# Substitutions in a nanobody against Streptococcus SecB

The target was the preprotein translocase subunit SecB from Streptococcus: MDKPVISLEKYEVDKINFSRTLTNEDKENGEAFDVSFSGGLTEDEKNGKVTISVTCIDKETFRKATVTVSGYFLINDTENIKEFLIVNGSAIIFPYVRSILSMVTSFDSETALLIPTVNILDIMKDKSEPK

The starting nanobody, numbered sequentially along its chain, was: QVQLVESGGGSVQAGGSLRLSCAASGYTLSRALVGWFRQAPGKEREGVAALFGGGGTTYYADSVKGRFTVSLDNAKNTVYLQMNSLKPEDTALYYCAALVPDLDDYTDVKITRYWGQGTQVTVSA

A model of the two together, with the target as the first chain:
Amino acid sequence: MDKPVISLEKYEVDKINFSRTLTNEDKENGEAFDVSFSGGLTEDEKNGKVTISVTCIDKETFRKATVTVSGYFLINDTENIKEFLIVNGSAIIFPYVRSILSMVTSFDSETALLIPTVNILDIMKDKSEPK
Amino acid sequence: QVQLVESGGGSVQAGGSLRLSCAASGYTLSRALVGWFRQAPGKEREGVAALFGGGGTTYYADSVKGRFTVSLDNAKNTVYLQMNSLKPEDTALYYCAALVPDLDDYTDVKITRYWGQGTQVTVSA
């Protein structure tokens, strides 16, 4: 009957980076979580792309991880699609980003480390400036 | 510009219920990622529940899953947090937040966060 407004056709993991060396900038200015979003639409607005990149810095263990994932979407309804794609497309692909981040940070150590669950709620909490 | 106003806080005994409201002006919440956060004295602010605008996907912190429900009323541009089976550890100042995408450069979407002033919830044993 009704088609969803957007459908995930595929996703690609663009980047996984893990390092146990923090730069001086990371140590001084690095945020625990930093998220960036990118969107793209074809001219006919029938196909869309959402890219999420998350960087996690853990200063206690001197670990930095970056995961970048792109989702490719079929668009069935173009009303307000720019906002819809960013918000809802991100919701669809964020679990992959979260899973990969969790996995990459759990390979480490002679004993298993329980890395805090990264989820959208934690990202919403992480503000850049107080008023 | 964008303003968020919380209401519905108060005092209640353990096991009770409260419903928080967050009314928005200056932006349509169905186009944002909307969430509820709380901060207890001496603790860091923590996320409680989130709702992805028009898509309806929700997230809940483990500590409130099954007890709290977030919802959006598009006609009133208001997000709600229904809190049931309240416990003393739910005592906190509750804030709503909206994460609004700035689409000026769609290849580098900036997110602006808007916060309400908070509403106090106190749960007595």

All structures and binding outcomes described here were computed, not measured.

## V34Y, F52K, Y59R and T107V

For V34Y, F52K, Y59R and T107V together, the model expected binding to fall sharply. In the starting CDR2, Phe52 had rested on target Val87, Ala91 and Ile120, and Tyr59 on target Leu121. The variant could not be placed reliably, but positive charges probably suited this hydrophobic surface poorly. The starting design remained the incumbent.

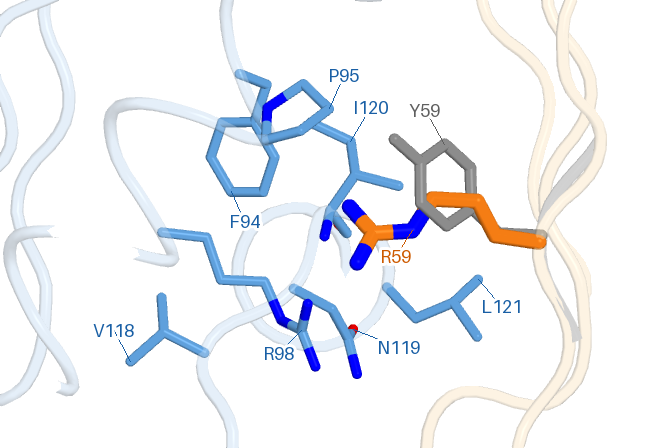
Y59R laid onto the earlier pose near target Phe94, Arg98 and Leu121, with the old side chain gray, the new one orange and target residues blue. The close-ups each come from a single predicted structure, whose polar contacts are dashed; the description keeps to bonds found in a majority of the models.

## T107V and I111F

Relative to the incumbent, T107V with I111F made the nanobody a far better predicted binder, and both were carried forward. In CDR3, Val107 gained a backbone hydrogen bond to target Ser38, which threonine had only grazed. Phe111 met target Phe37 as isoleucine had, perhaps with better ring-to-ring packing, though neither substitution was tested alone. The backbones of binder Ser30 and Gly54 also engaged target Asn88.

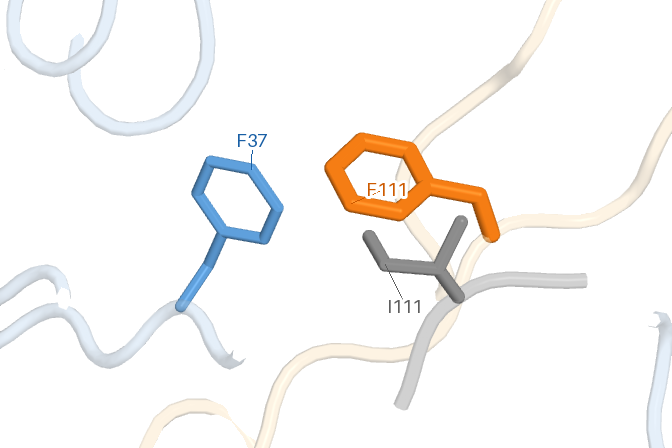
I111F beside target Phe37.

## G55F and Y106F

Judged against the incumbent, the modelled hold of the G55F, Y106F variant was neither firmer nor looser, so it was set aside. Phe55 in CDR2 kept glycine's backbone bond to target Asn88 and added packing against Ile6, Phe84 and Ile92. Phe106 in CDR3 lost the hydroxyl's bond to the target Lys82 backbone but reached Leu41. Gains and losses may have cancelled.

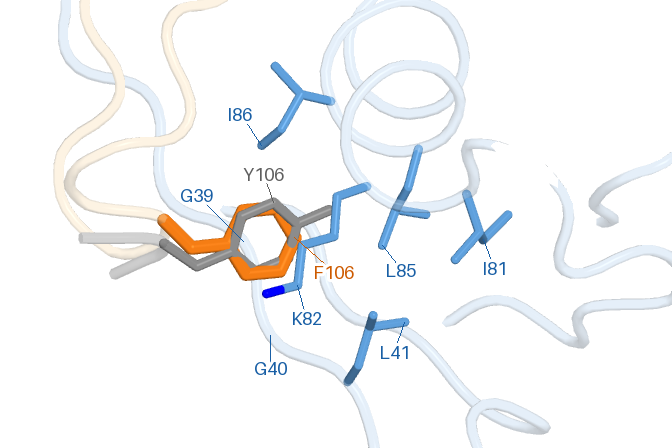
Y106F among target Gly39, Leu41, Lys82 and Ile86.

## R31N and K110Y

The R31N, K110Y variant was predicted to bind much more weakly than the incumbent and was dropped. Arg31 in CDR1 had lain against target Asn80 and Glu83, whereas Lys110 in CDR3 had no stable partner. No dependable pose emerged, leaving the size of the loss unexplained.

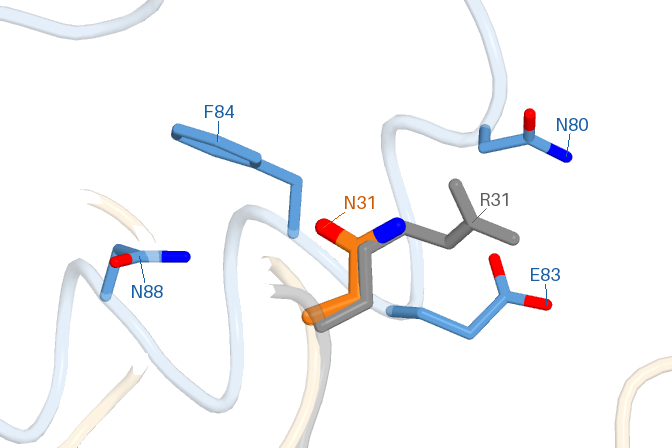
R31N laid onto the earlier pose near target Asn80, Glu83 and Phe84.

## K110P and R113L

For K110P with R113L, the model expected a steep fall in binding, and the incumbent stood. Position 110 still had no lasting contact, while Leu113 touched target Ser128 instead of arginine's partner, Lys125. Binder Val107 lost its bond to target Ser38. Proline may have strained CDR3, or the arginine's polar group may have been missed.

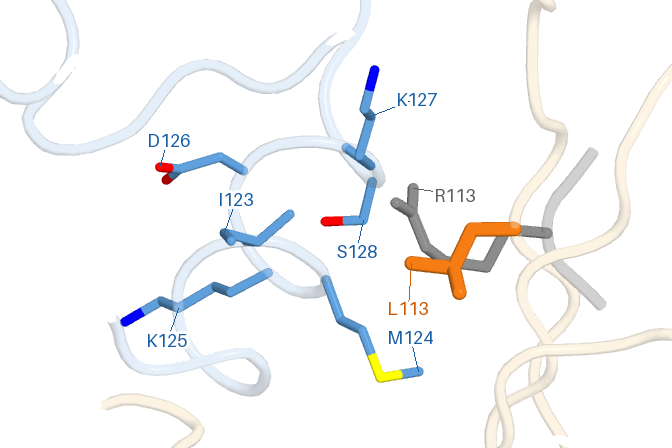
R113L alongside the target stretch from Ile123 to Ser128.

## Y106F and F111G

Y106F with F111G made a far poorer predicted binder than the incumbent, which was retained. Phe106 again traded its bond to target Lys82 for contact with Leu41. Gly111 formed backbone bonds with target Lys125 and Lys127 but no longer covered target Phe37. That missing ring seemed the likelier cause, since Y106F had appeared in a neutral variant.

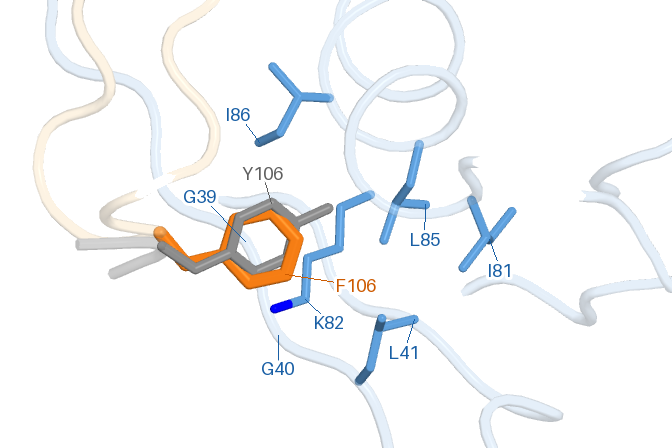
Y106F with target Gly40, Leu41, Lys82 and Leu85.

## R31N, A50L, Y106F and K110Y

Against the incumbent, the variant with R31N, A50L, Y106F and K110Y had a firmer computed hold, and all four were kept. Ala50 in CDR2 had scarcely reached the target, whereas Leu50 packed against its Val118 and Ile120. Asn31 lay on target Glu83 and Phe84, Phe106 added Leu41, and Tyr110 brushed Lys125.

R31N and K110Y had fared badly as a pair, so context evidently mattered. The larger leucine plausibly filled a hydrophobic gap, but no variant isolated it.

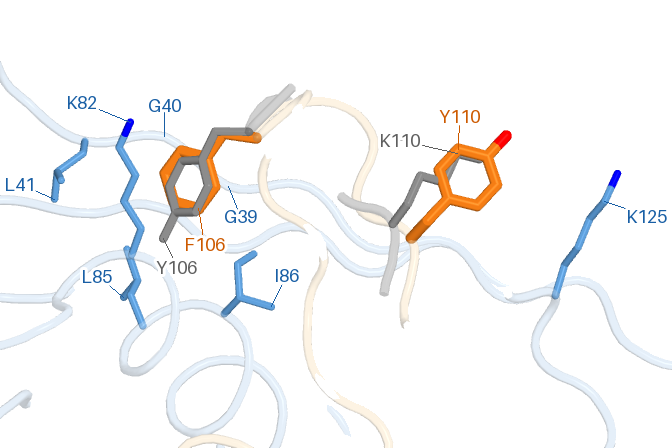
Y106F and K110Y with target Leu41, Lys82, Ile86 and Lys125.

## A32Y, L50I, F52I and L99W

The A32Y, L50I, F52I and L99W variant was expected to bind far more weakly than the incumbent and was discarded. Leu50 had met target Val118 and Ile120, Phe52 had spanned Val87, Ser90, Ala91 and Phe94, and Leu99 had covered Leu121 and Met124. Without a trustworthy pose, one could only suspect that branching at 50 and 52 and bulk at 32 and 99 spoiled a close fit.

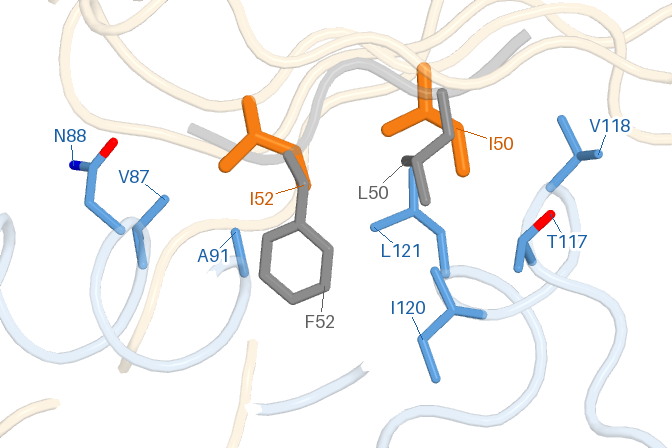
F52I and L50I near target Val87, Ala91, Val118 and Ile120.

## N31R and F111I

For the reversions N31R and F111I, the model expected binding to drop greatly, and neither was kept. Asn31 had touched target Glu83 and Phe84, and Phe111 target Phe37, Ile86 and Met124; the variant found no convincing pose. Losing the ring may have hurt, although the starting design had docked with both Arg31 and Ile111, again suggesting dependence on context.

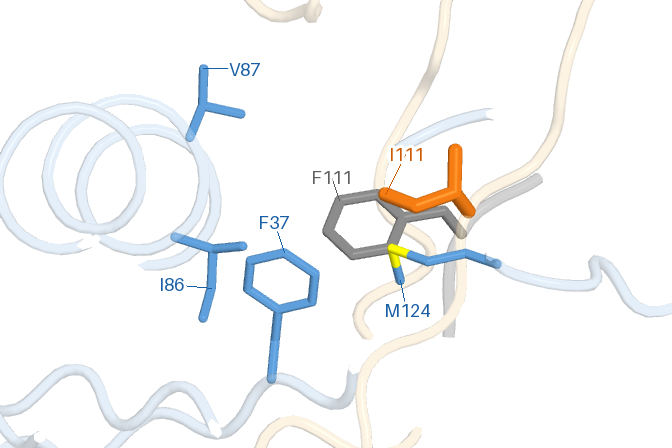
F111I amid target Phe37, Ile86 and Met124.

## S30Y and R113M

Relative to the incumbent, S30Y with R113M gave a poorer predicted binder, which was not adopted. Tyr30 in CDR1 preserved the backbone bond to target Asn88 and added packing with Phe84. Met113 touched target Lys125 but could not reproduce arginine's salt bridge with Asp126 or its bonds to the Leu121 and Met124 backbones. Those polar losses probably outweighed the new packing.

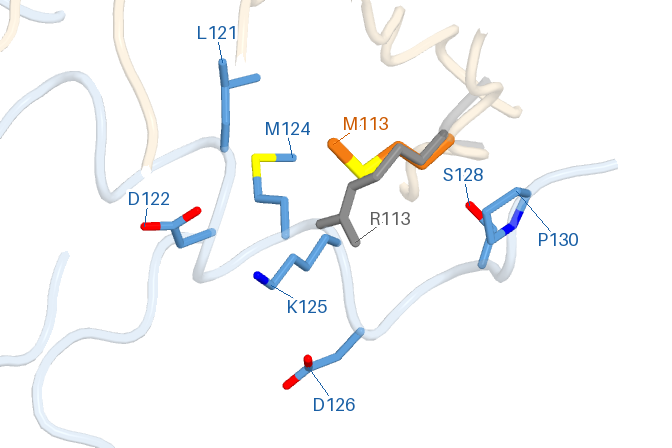
R113M near target Leu121, Met124, Lys125 and Asp126.

## Y59E, D102R, D108I and V109A

With Y59E, D102R, D108I and V109A, the modelled hold was much looser, and the incumbent stayed. Glu59 gained a salt bridge to target Arg98 but gave up tyrosine's contact with Phe94. In CDR3, Arg102 reached target Pro130, Ile108 remained peripheral, and Ala109 kept valine's partners, target Phe37 and Ile86, with a smaller side chain. Reduced hydrophobic burial was one possible cause.

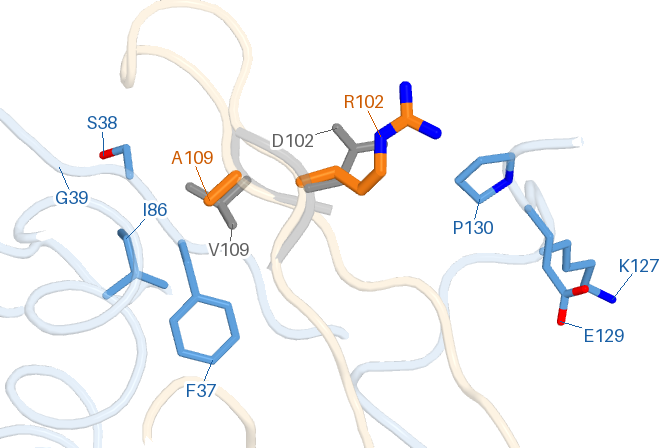
V109A and D102R with target Phe37, Ile86, Lys127 and Pro130.

## T57P and Y59N

The T57P, Y59N variant was predicted to bind far more weakly than the incumbent and went no further. Pro57 met target Ala91 just as threonine had, while Asn59 retained target Thr117 but lost Phe94. Binder Leu50 and Phe52 also slipped off target Val118 and Val87, respectively. Either the missing ring or proline's rigid backbone could have unsettled CDR2.

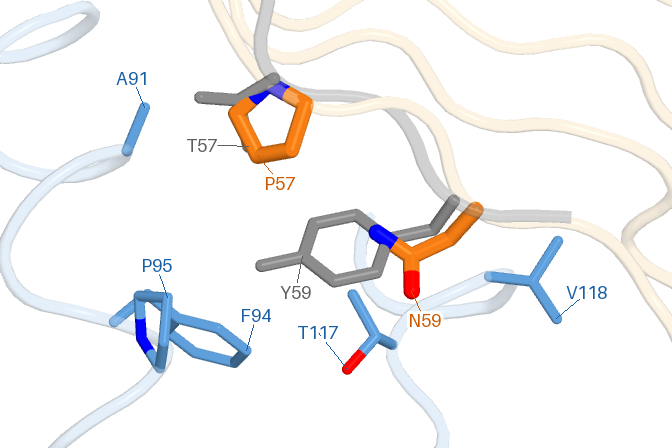
Y59N and T57P beside target Ala91, Phe94 and Thr117.

## L33M, D102P, L103I and D104K

For L33M, D102P, L103I and D104K, the model expected a large decline in binding, leaving the incumbent in place. Residue 33 in CDR1 switched from target Val87 to target Phe37. Pro102 made no lasting contact, Ile103 lost target Lys82, and Lys104 forfeited aspartate's salt bridge with target Lys127. Reversing a charge near that lysine was plausibly costly.

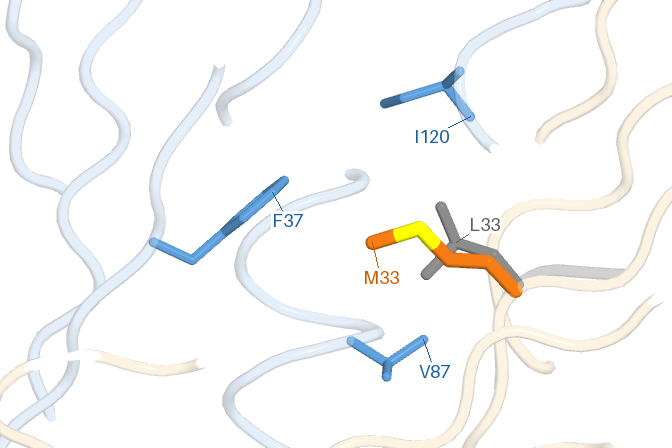
L33M with target Phe37, Val87 and Ile120.

## G55F and T57V

G55F with T57V made a better predicted binder than the incumbent, and both were carried forward. Where glycine had offered only a backbone bond to target Asn88, Phe55 lay against Ile6, Phe84, Asn88 and Ile92. Val57 stayed on target Ala91, with a methyl replacing threonine's hydroxyl. Both seemed suited to this largely nonpolar patch, but G55F had brought no net gain alongside Y106F, so it could not take sole credit.

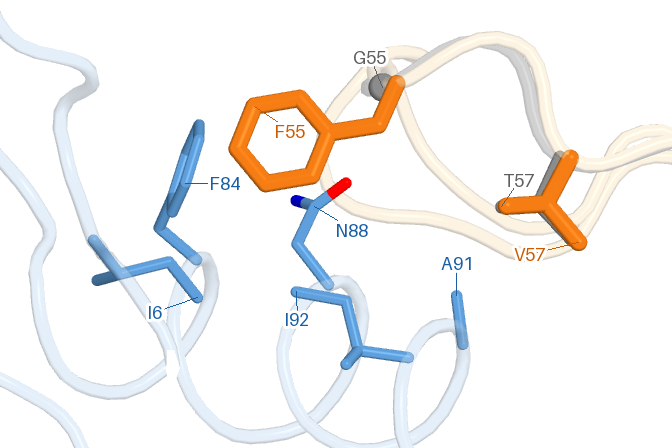
G55F and T57V against target Ile6, Phe84, Asn88, Ala91 and Ile92.

## D102P, L103I, V107A and Y110G

Judged against the incumbent, the computed hold of the D102P, L103I, V107A and Y110G variant was far looser, and it was rejected. Pro102 lost the salt bridge to target Lys127, Ile103 again left Lys82, and Gly110 surrendered tyrosine's packing along Lys125 to Lys127. Position 107 remained marginal. Binder Asp108 and Arg113 also lost their salt bridges, suggesting a broad loosening of CDR3.

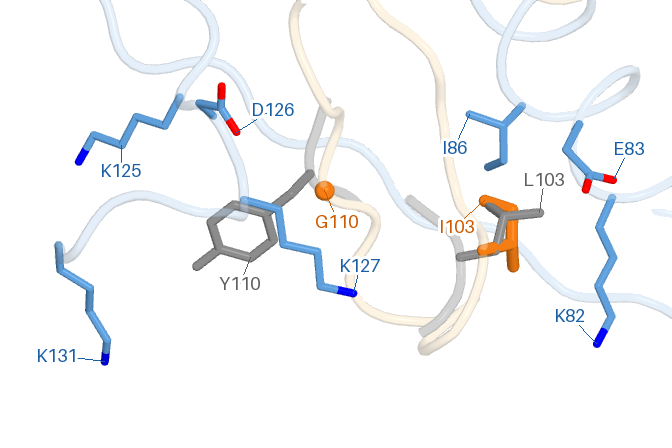
L103I and Y110G with target Lys82, Glu83 and Lys125 to Lys127.

## The best design and what SecB wants

The best design carried R31N, A50L, G55F, T57V, Y106F, T107V, K110Y and I111F, and was predicted to bind far better than the start: QVQLVESGGGSVQAGGSLRLSCAASGYTLSNALVGWFRQAPGKEREGVALLFGGFGVTYYADSVKGRFTVSLDNAKNTVYLQMNSLKPEDTALYYCAALVPDLDDFVDVYFTRYWGQGTQVTVSA

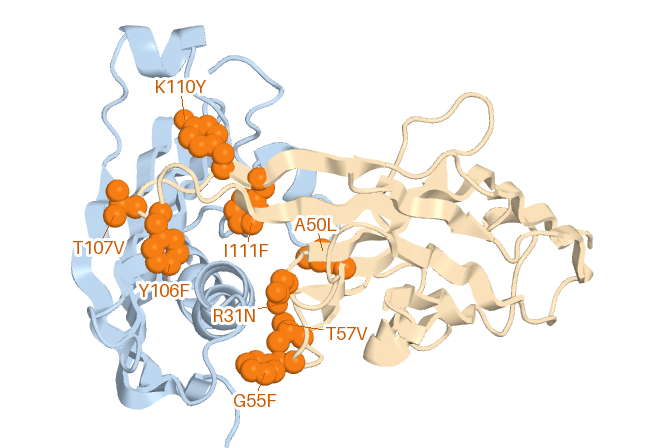
The whole final complex, with the target pale blue, the binder pale orange and side chains that differ from the start as orange spheres.

Because substitutions always came in groups, preferences at single positions remained inferences. In CDR2, the predictions favored a hydrophobic face: leucine at 50 against target Val118 and Ile120, aromatics at 52 and 59 around target Phe94, and Phe55 with Val57 along the target helix from Phe84 to Ile92.

In CDR3, they favored phenylalanine at 111 on target Phe37, with Phe106 and Val109 pairing their backbones with the target strand and packing against Ile86. Leucines at 99 and 103 and tyrosine at 110 extended that packing. Complementary charges suited the target's C-terminal loop: aspartates at 102, 104 and 108 for its Lys125 and Lys127, and arginine at 113 for its Asp126.

The predictions disfavored variants that put charged or small polar residues in place of the CDR2 aromatics, removed the ring at 111, stripped CDR3 of those charges, or introduced proline into these loops.